# A minibinder against a DUF1488 family protein

The surface this binder covers on its target, a DUF1488 family protein from Burkholderiales, has three parts: two strands joined by a tryptophan-bearing loop, the end of a helix, and a stretch near the N-terminus. All structures and binding outcomes here are computed, and none is measured in an assay.

Target sequence: MAQDTPPERSQDVLHDVRIGDFAGRDGVYFNAGLAWSHRKFVVTRDALEKLDDAVLPSPEYIHLAFDKHVKKISEKVVNILSVGAHVGNPIVLQASDFEH

Starting binder, 94 residues: SASAPPTPAEKRVGEREIRRLLRRIMSYPPGDKSADPFYRELYRTFKRYQFTLEEQKRLIVEVAKRKGLSEEEIQGVLDRIAAQLERVAQAEAQ

At the start, the binder's helices 3 and 4 cradle target Trp36, while helix 4 also runs past target Arg39, Leu81 and Ser82. Each step mutates the binder and compares it with the baseline, the best design so far.

## The middle of helix 4 and its surroundings

Is it bad news for binding to change glutamine 56 to methionine, isoleucine 60 to alanine and arginine 80 to valine? Yes, predicted binding suffers badly. Gln56 and Ile60 rest against target Trp36, and Arg80 shares a backbone hydrogen bond with target Leu81. The variant has no reliable pose. Shrinking Ile60 may hollow out the cradle, but no single mutation can be blamed.

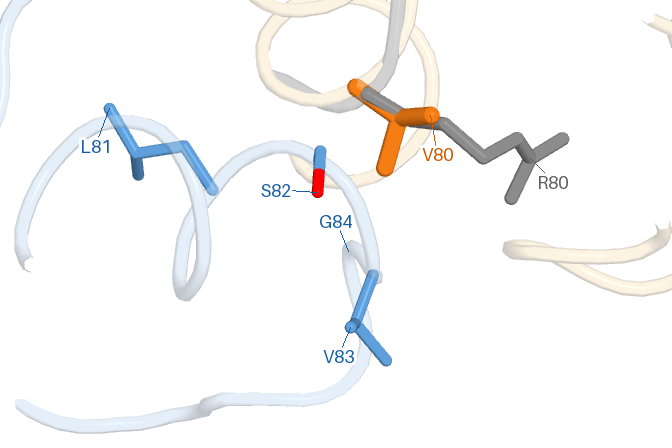
Arginine 80 to valine, laid onto the earlier pose near target Leu81 and Ser82, with the old side chain gray, the new one orange and the target blue. Here and below, any dashes link polar atoms that lie close in one sampled model; only those that persist from model to model count as bonds in the text.

Would you agree that arginine 80 to alanine makes a better binder? Yes, it is predicted to bind better, and becomes the baseline. The backbone bond to target Leu81 and the contact with Ser82 both remain, so the contacts don't explain the gain. Perhaps a small, helix-friendly residue fits more easily.

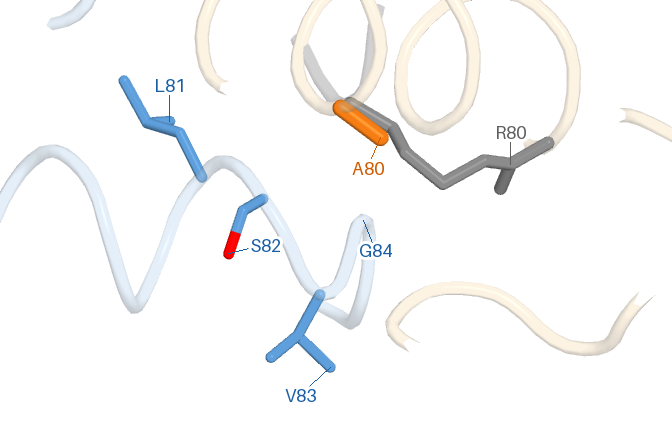
Arginine 80 to alanine beside target Leu81 and Ser82.

How would you rate alanine 83 to leucine? Most likely neutral for predicted binding, so the baseline stays. Both side chains touch target Val78, Leu81 and Ser82. Binder Gln75 gains a contact with target Arg39, but neighbors in helix 4 lose theirs, possibly offsetting the added bulk.

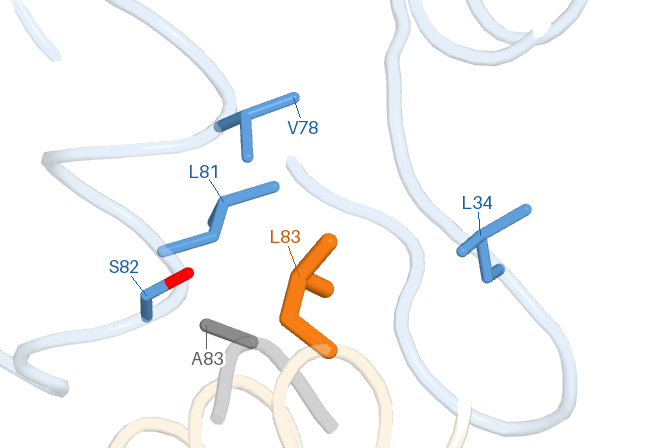
Alanine 83 to leucine among target Val78, Leu81 and Ser82.

Does aspartate 79 to methionine hurt? Yes, predicted binding falls sharply. Asp79 hydrogen-bonds to target Ser37, forms a salt bridge with Arg39 and lies against Leu81. Methionine lacks the carboxylate for that polar pairing, which may be why no dependable pose emerges.

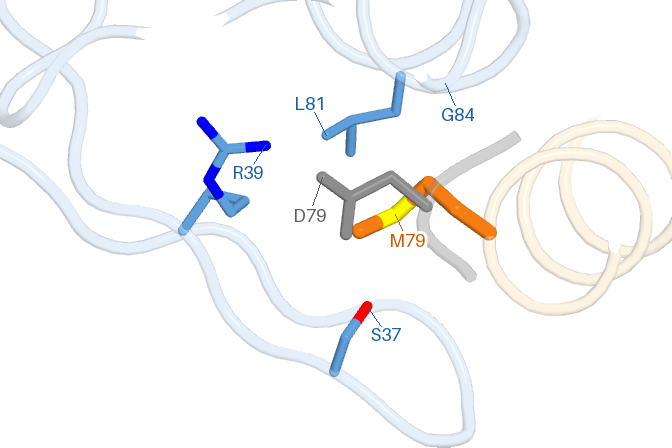
Aspartate 79 to methionine near target Ser37 and Arg39.

Do lysine 47 to arginine, arginine 87 to leucine and alanine 89 to glycine together beat the baseline? Yes, predicted binding improves, and all three carry forward. Leu87 gives up arginine's hydrogen bond to target Asn79 but stays against Val78, a natural nonpolar partner. Arg47, in helix 2, newly grazes target Pro7, and position 89 has no stable contact either way. The credit cannot be divided.

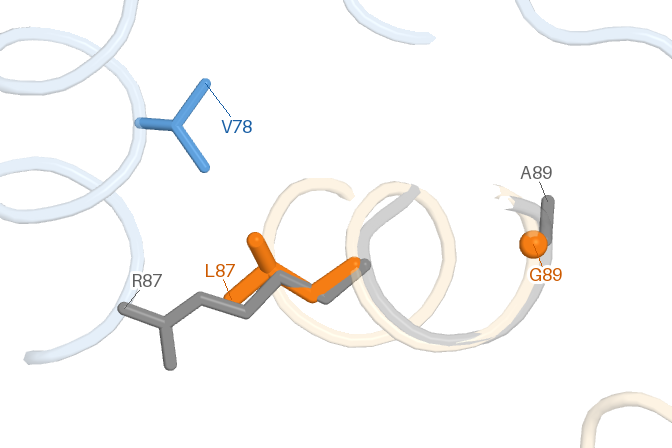
Arginine 87 to leucine and alanine 89 to glycine near target Val78, with the old binder laid onto the new pose.

What is your verdict on glycine 76 to leucine, aspartate 79 to tyrosine and alanine 80 to glycine? Very harmful to predicted binding, with no trustworthy pose. Gly76 only skims target Gly84, and Ala80 meets Leu81 and Ser82. Losing Asp79's bonds could be enough, though glycine may also loosen the helix.

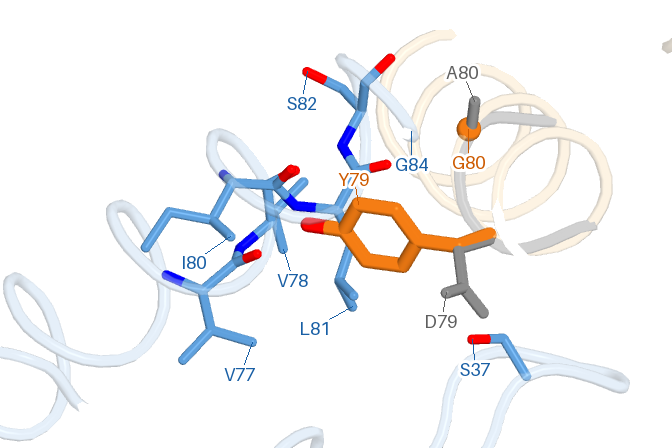
Aspartate 79 to tyrosine and alanine 80 to glycine, laid onto the earlier pose near target Ser37, Leu81 and Ser82.

## The rim and the Trp36 cradle

Is tyrosine 43 to leucine a setback? No, predicted binding is about level, and the baseline stays. Tyr43, in helix 2, only brushes target Pro7. Leucine loses that touch and binder Leu85 loses contact with target Trp36, at little apparent cost.

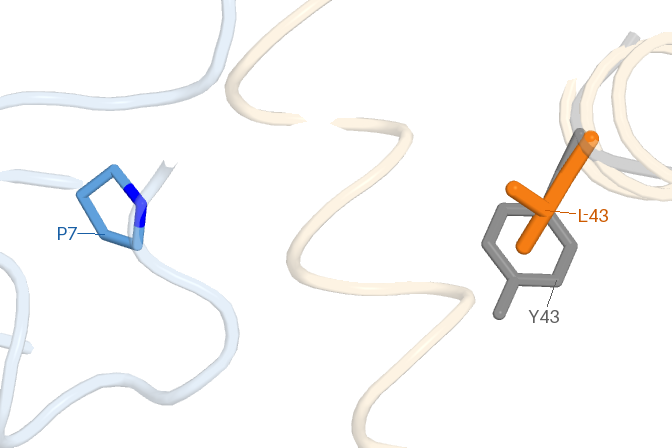
Tyrosine 43 to leucine near target Pro7.

Would you expect leucine 78 to phenylalanine to give a better binder? It is predicted to be far worse. Leu78 lies against target Trp36 and hydrogen-bonds to it through the backbone. With phenylalanine the model finds no convincing pose, perhaps because the rigid ring crowds the cradle.

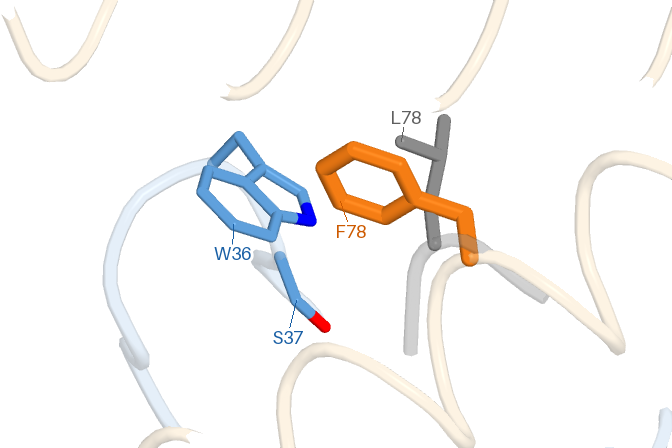
Leucine 78 to phenylalanine, laid onto the earlier pose beside target Trp36 and Ser37.

How does leucine 78 to asparagine rate? Very harmful to predicted binding, again without a reliable pose. Asparagine is near leucine's size but polar, a poor partner for the ring of target Trp36. Together, the two variants suggest that both shape and nonpolar character matter.

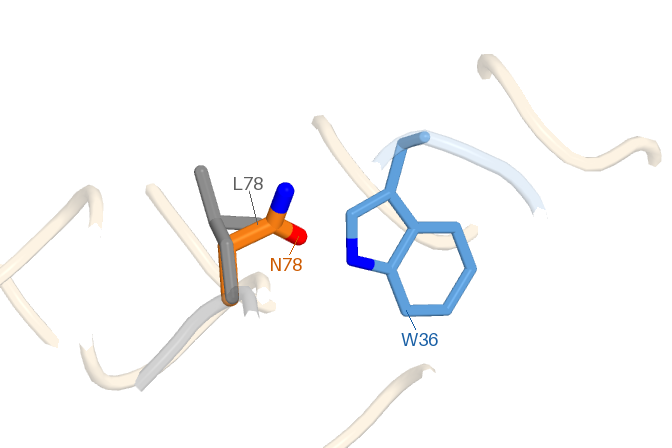
Leucine 78 to asparagine, laid onto the earlier pose beside target Trp36.

Is phenylalanine 51 to asparagine bad for binding? No, the prediction barely moves, and the baseline stays. Neither side chain at this loop position holds a contact with the target. Binder Pro30 loses its contact with target Val83, with no evident penalty.

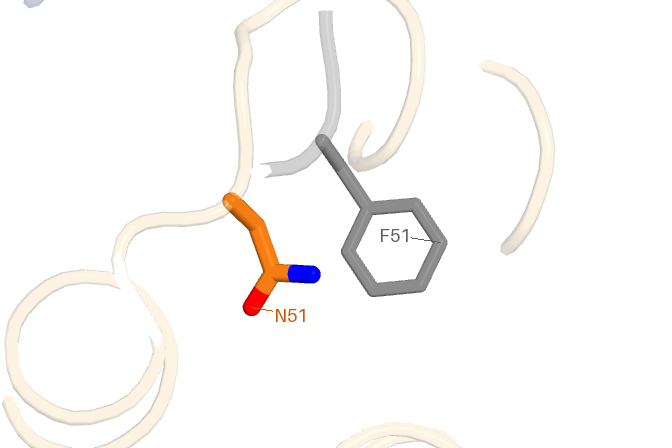
Phenylalanine 51 to asparagine, with no target residue close enough to draw.

Does lysine 57 to glutamine outdo the baseline? No, predicted binding is far worse, and the pose becomes uncertain. Lys57, in helix 3, leans on target Trp36. Its long carbon chain and positive charge both suit an aromatic ring, and the shorter, neutral glutamine may replace neither.

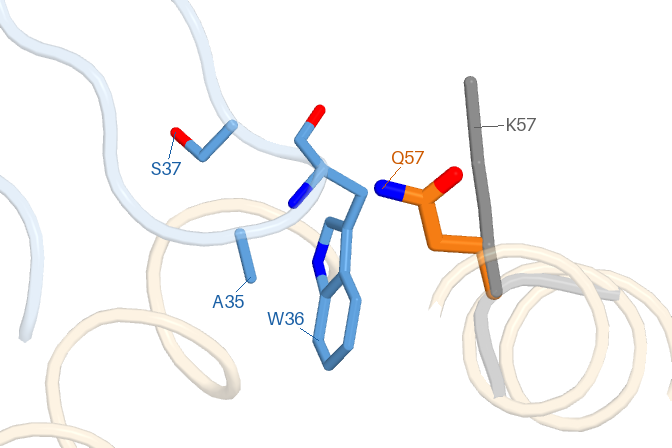
Lysine 57 to glutamine, laid onto the earlier pose near target Ala35, Trp36 and Ser37.

## The binder loop, helix 2 and the Arg39 site

How would you judge proline 30 to phenylalanine, glycine 31 to valine and glycine 76 to threonine? Very harmful to predicted binding, with no credible pose. Pro30 rests on target Val83, while Gly31 and Gly76 graze Ser82 and Gly84. Added bulk or a reshaped loop could be responsible, but the mutations are not separated.

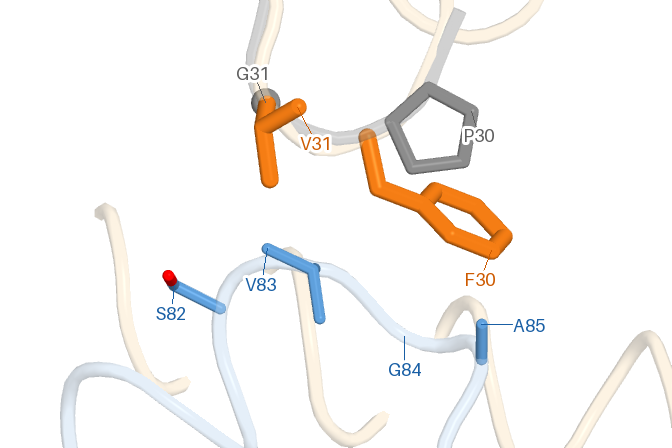
Proline 30 to phenylalanine and glycine 31 to valine, laid onto the earlier pose near target Ser82 and Val83.

Does tyrosine 43 to tryptophan cost anything? Hardly, as predicted binding is about the same, and the baseline stays. Like leucine, tryptophan loses the faint touch on target Pro7, so this position seems peripheral.

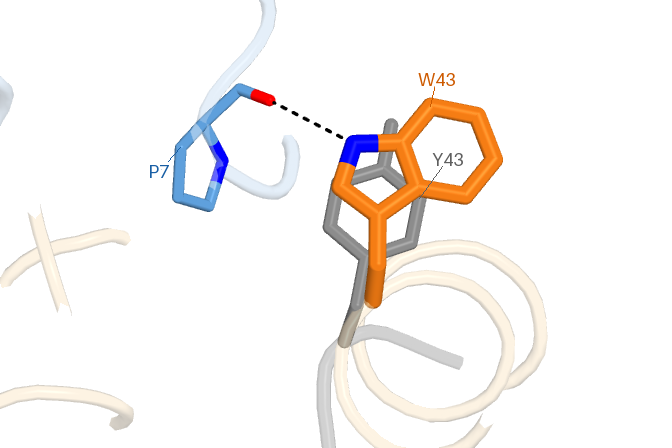
Tyrosine 43 to tryptophan near target Pro7.

Would you agree that aspartate 79 to glutamate binds better? No, it is predicted to bind far worse, with no dependable pose. Glutamate keeps the charge but adds a carbon. Pairing with target Ser37 and Arg39 apparently requires aspartate's exact reach as well.

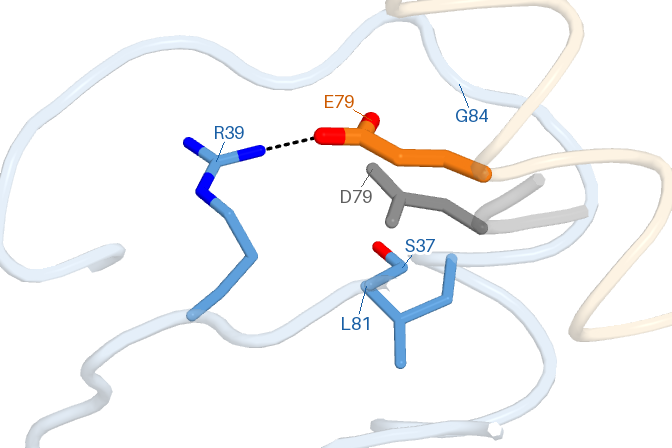
Aspartate 79 to glutamate near target Ser37 and Arg39.

## Along helix 4 and its flanks

How would you rate glutamate 86 to tyrosine? Highly beneficial to predicted binding, and it becomes the baseline. Glu86 touches only target Leu34, whereas Tyr86 reaches Pro7, Val13, Leu34 and Val78. Its ring probably covers this nonpolar patch much better than a carboxylate can. Binder Gln90 also gains a hydrogen bond to the backbone of target Glu8.

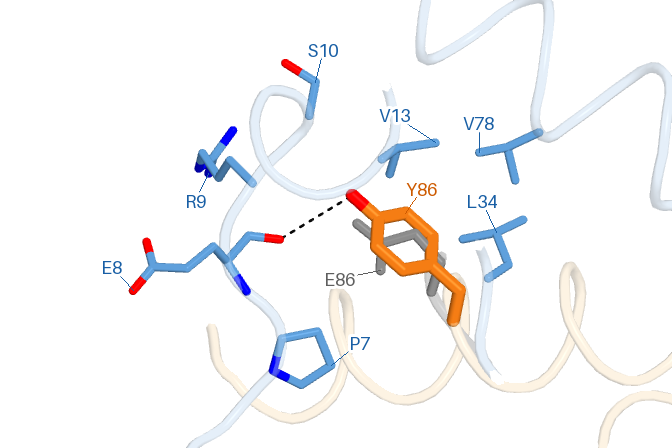
Glutamate 86 to tyrosine among target Pro7, Val13, Leu34 and Val78.

Is it bad news to change leucine 53 to isoleucine, aspartate 79 to alanine and alanine 80 to glutamate? Yes, predicted binding drops steeply. Ile53 keeps leucine's contacts with target Ala35 and Trp36, but Ala79 loses the bonds to Ser37 and Arg39, and Glu80 only skims Leu81 and Ser82. A new hydrogen bond from binder Gln84 to the target Ser82 backbone does not compensate. Earlier steps make position 79 the likeliest cause.

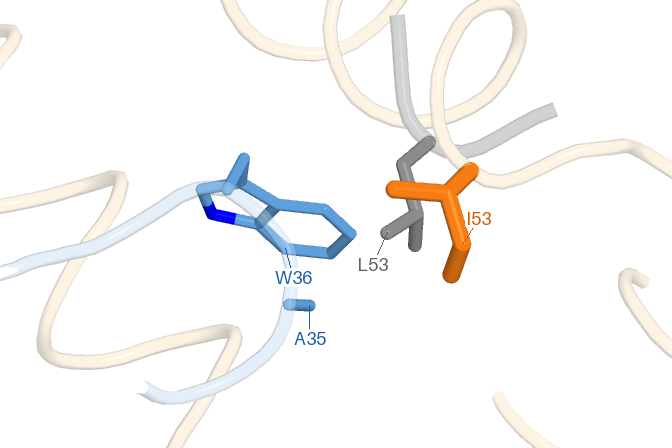
Leucine 53 to isoleucine beside target Ala35 and Trp36.

Do glutamine 84 to phenylalanine, tyrosine 86 to glutamine and leucine 87 to asparagine improve on the baseline? No, predicted binding is far worse. Position 84 loses target Ser82, Gln86 keeps only Leu34, and Asn87 scarcely reaches Val78. Uncovering the nonpolar patch probably contributes, though the three effects are entangled.

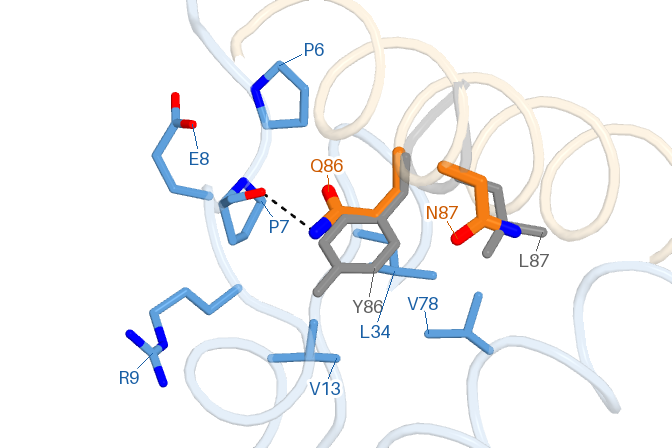
Tyrosine 86 to glutamine and leucine 87 to asparagine near target Pro7, Val13, Leu34 and Val78.

What is your verdict on glycine 31 to glutamine? Most likely neutral for predicted binding, so the baseline stays. Where glycine grazes target Ser82, glutamine hydrogen-bonds to Asn79 and Ser82 and also touches Val83. Such bonds at the rim may do little more than replace bonds to water.

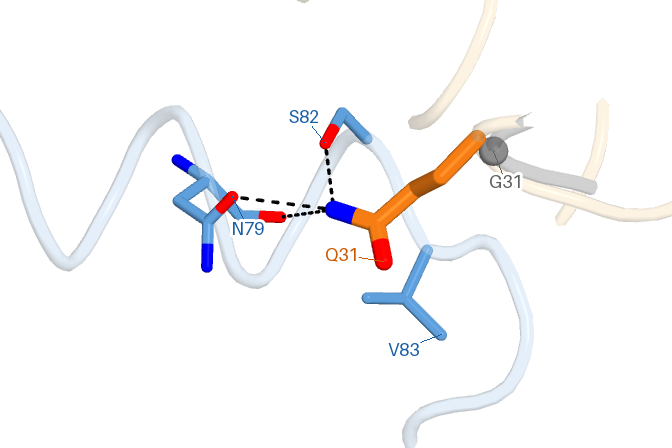
Glycine 31 to glutamine near target Asn79, Ser82 and Val83.

Does glutamine 90 to leucine hurt? No, predicted binding is about equal, and the baseline stays. Leucine merely brushes target Glu8 instead of bonding to its backbone, and binder Ala83 loses contact with target Val78. That hydrogen bond therefore seems to explain little of Tyr86's gain.

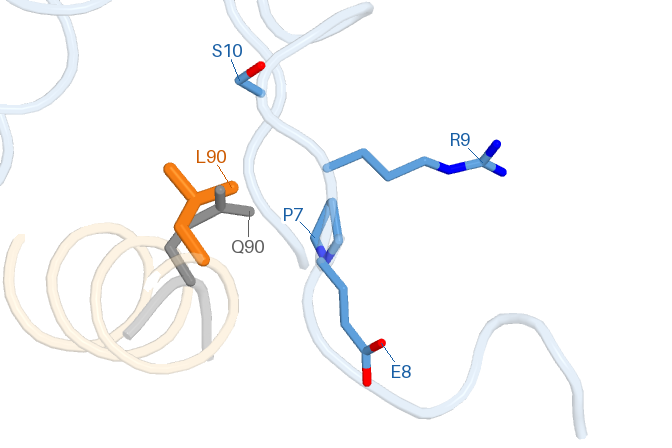
Glutamine 90 to leucine near target Glu8.

## The whole interface

The best design carries lysine 47 to arginine, arginine 80 to alanine, glutamate 86 to tyrosine, arginine 87 to leucine and alanine 89 to glycine. It is predicted to bind far better than the start, with a confidently modelled interface.

Final binder: SASAPPTPAEKRVGEREIRRLLRRIMSYPPGDKSADPFYRELYRTFRRYQFTLEEQKRLIVEVAKRKGLSEEEIQGVLDAIAAQLYLVGQAEAQ

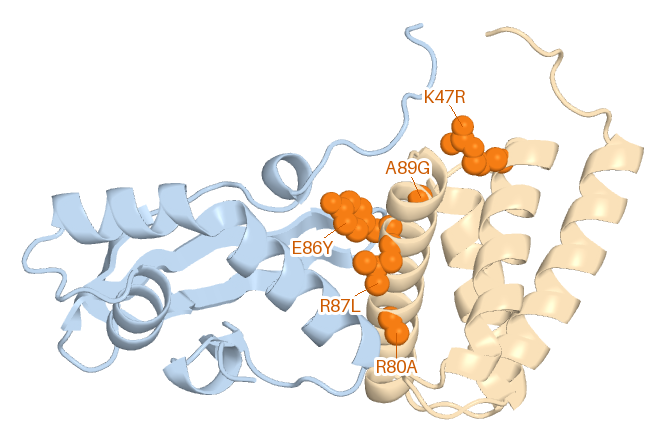
The final complex, with the target pale blue, the binder pale orange and the side chains that differ from the start as orange spheres.

The predictions favor a close-fitting, largely nonpolar cradle for target Trp36, built from binder Leu53, Gln56, Lys57, Ile60, Leu78, Ile81, Ala82 and Leu85. Lys57 and Leu78 tolerate none of the replacements tried. Facing target Ser37 and Arg39, the preference is for aspartate at binder position 79, where even glutamate is disfavored.

They also favor alanine over arginine at position 80, and tyrosine at 86 to cover target Pro7, Val13, Leu34 and Val78. Leucine at 87 suits target Val78, though it is never tested alone. The mutations tried singly at binder positions 31, 43, 51, 83 and 90 make little predicted difference. What to avoid, on these predictions, is crowding the Trp36 cradle or making position 78 polar, altering Asp79, and leaving the nonpolar patch to polar side chains.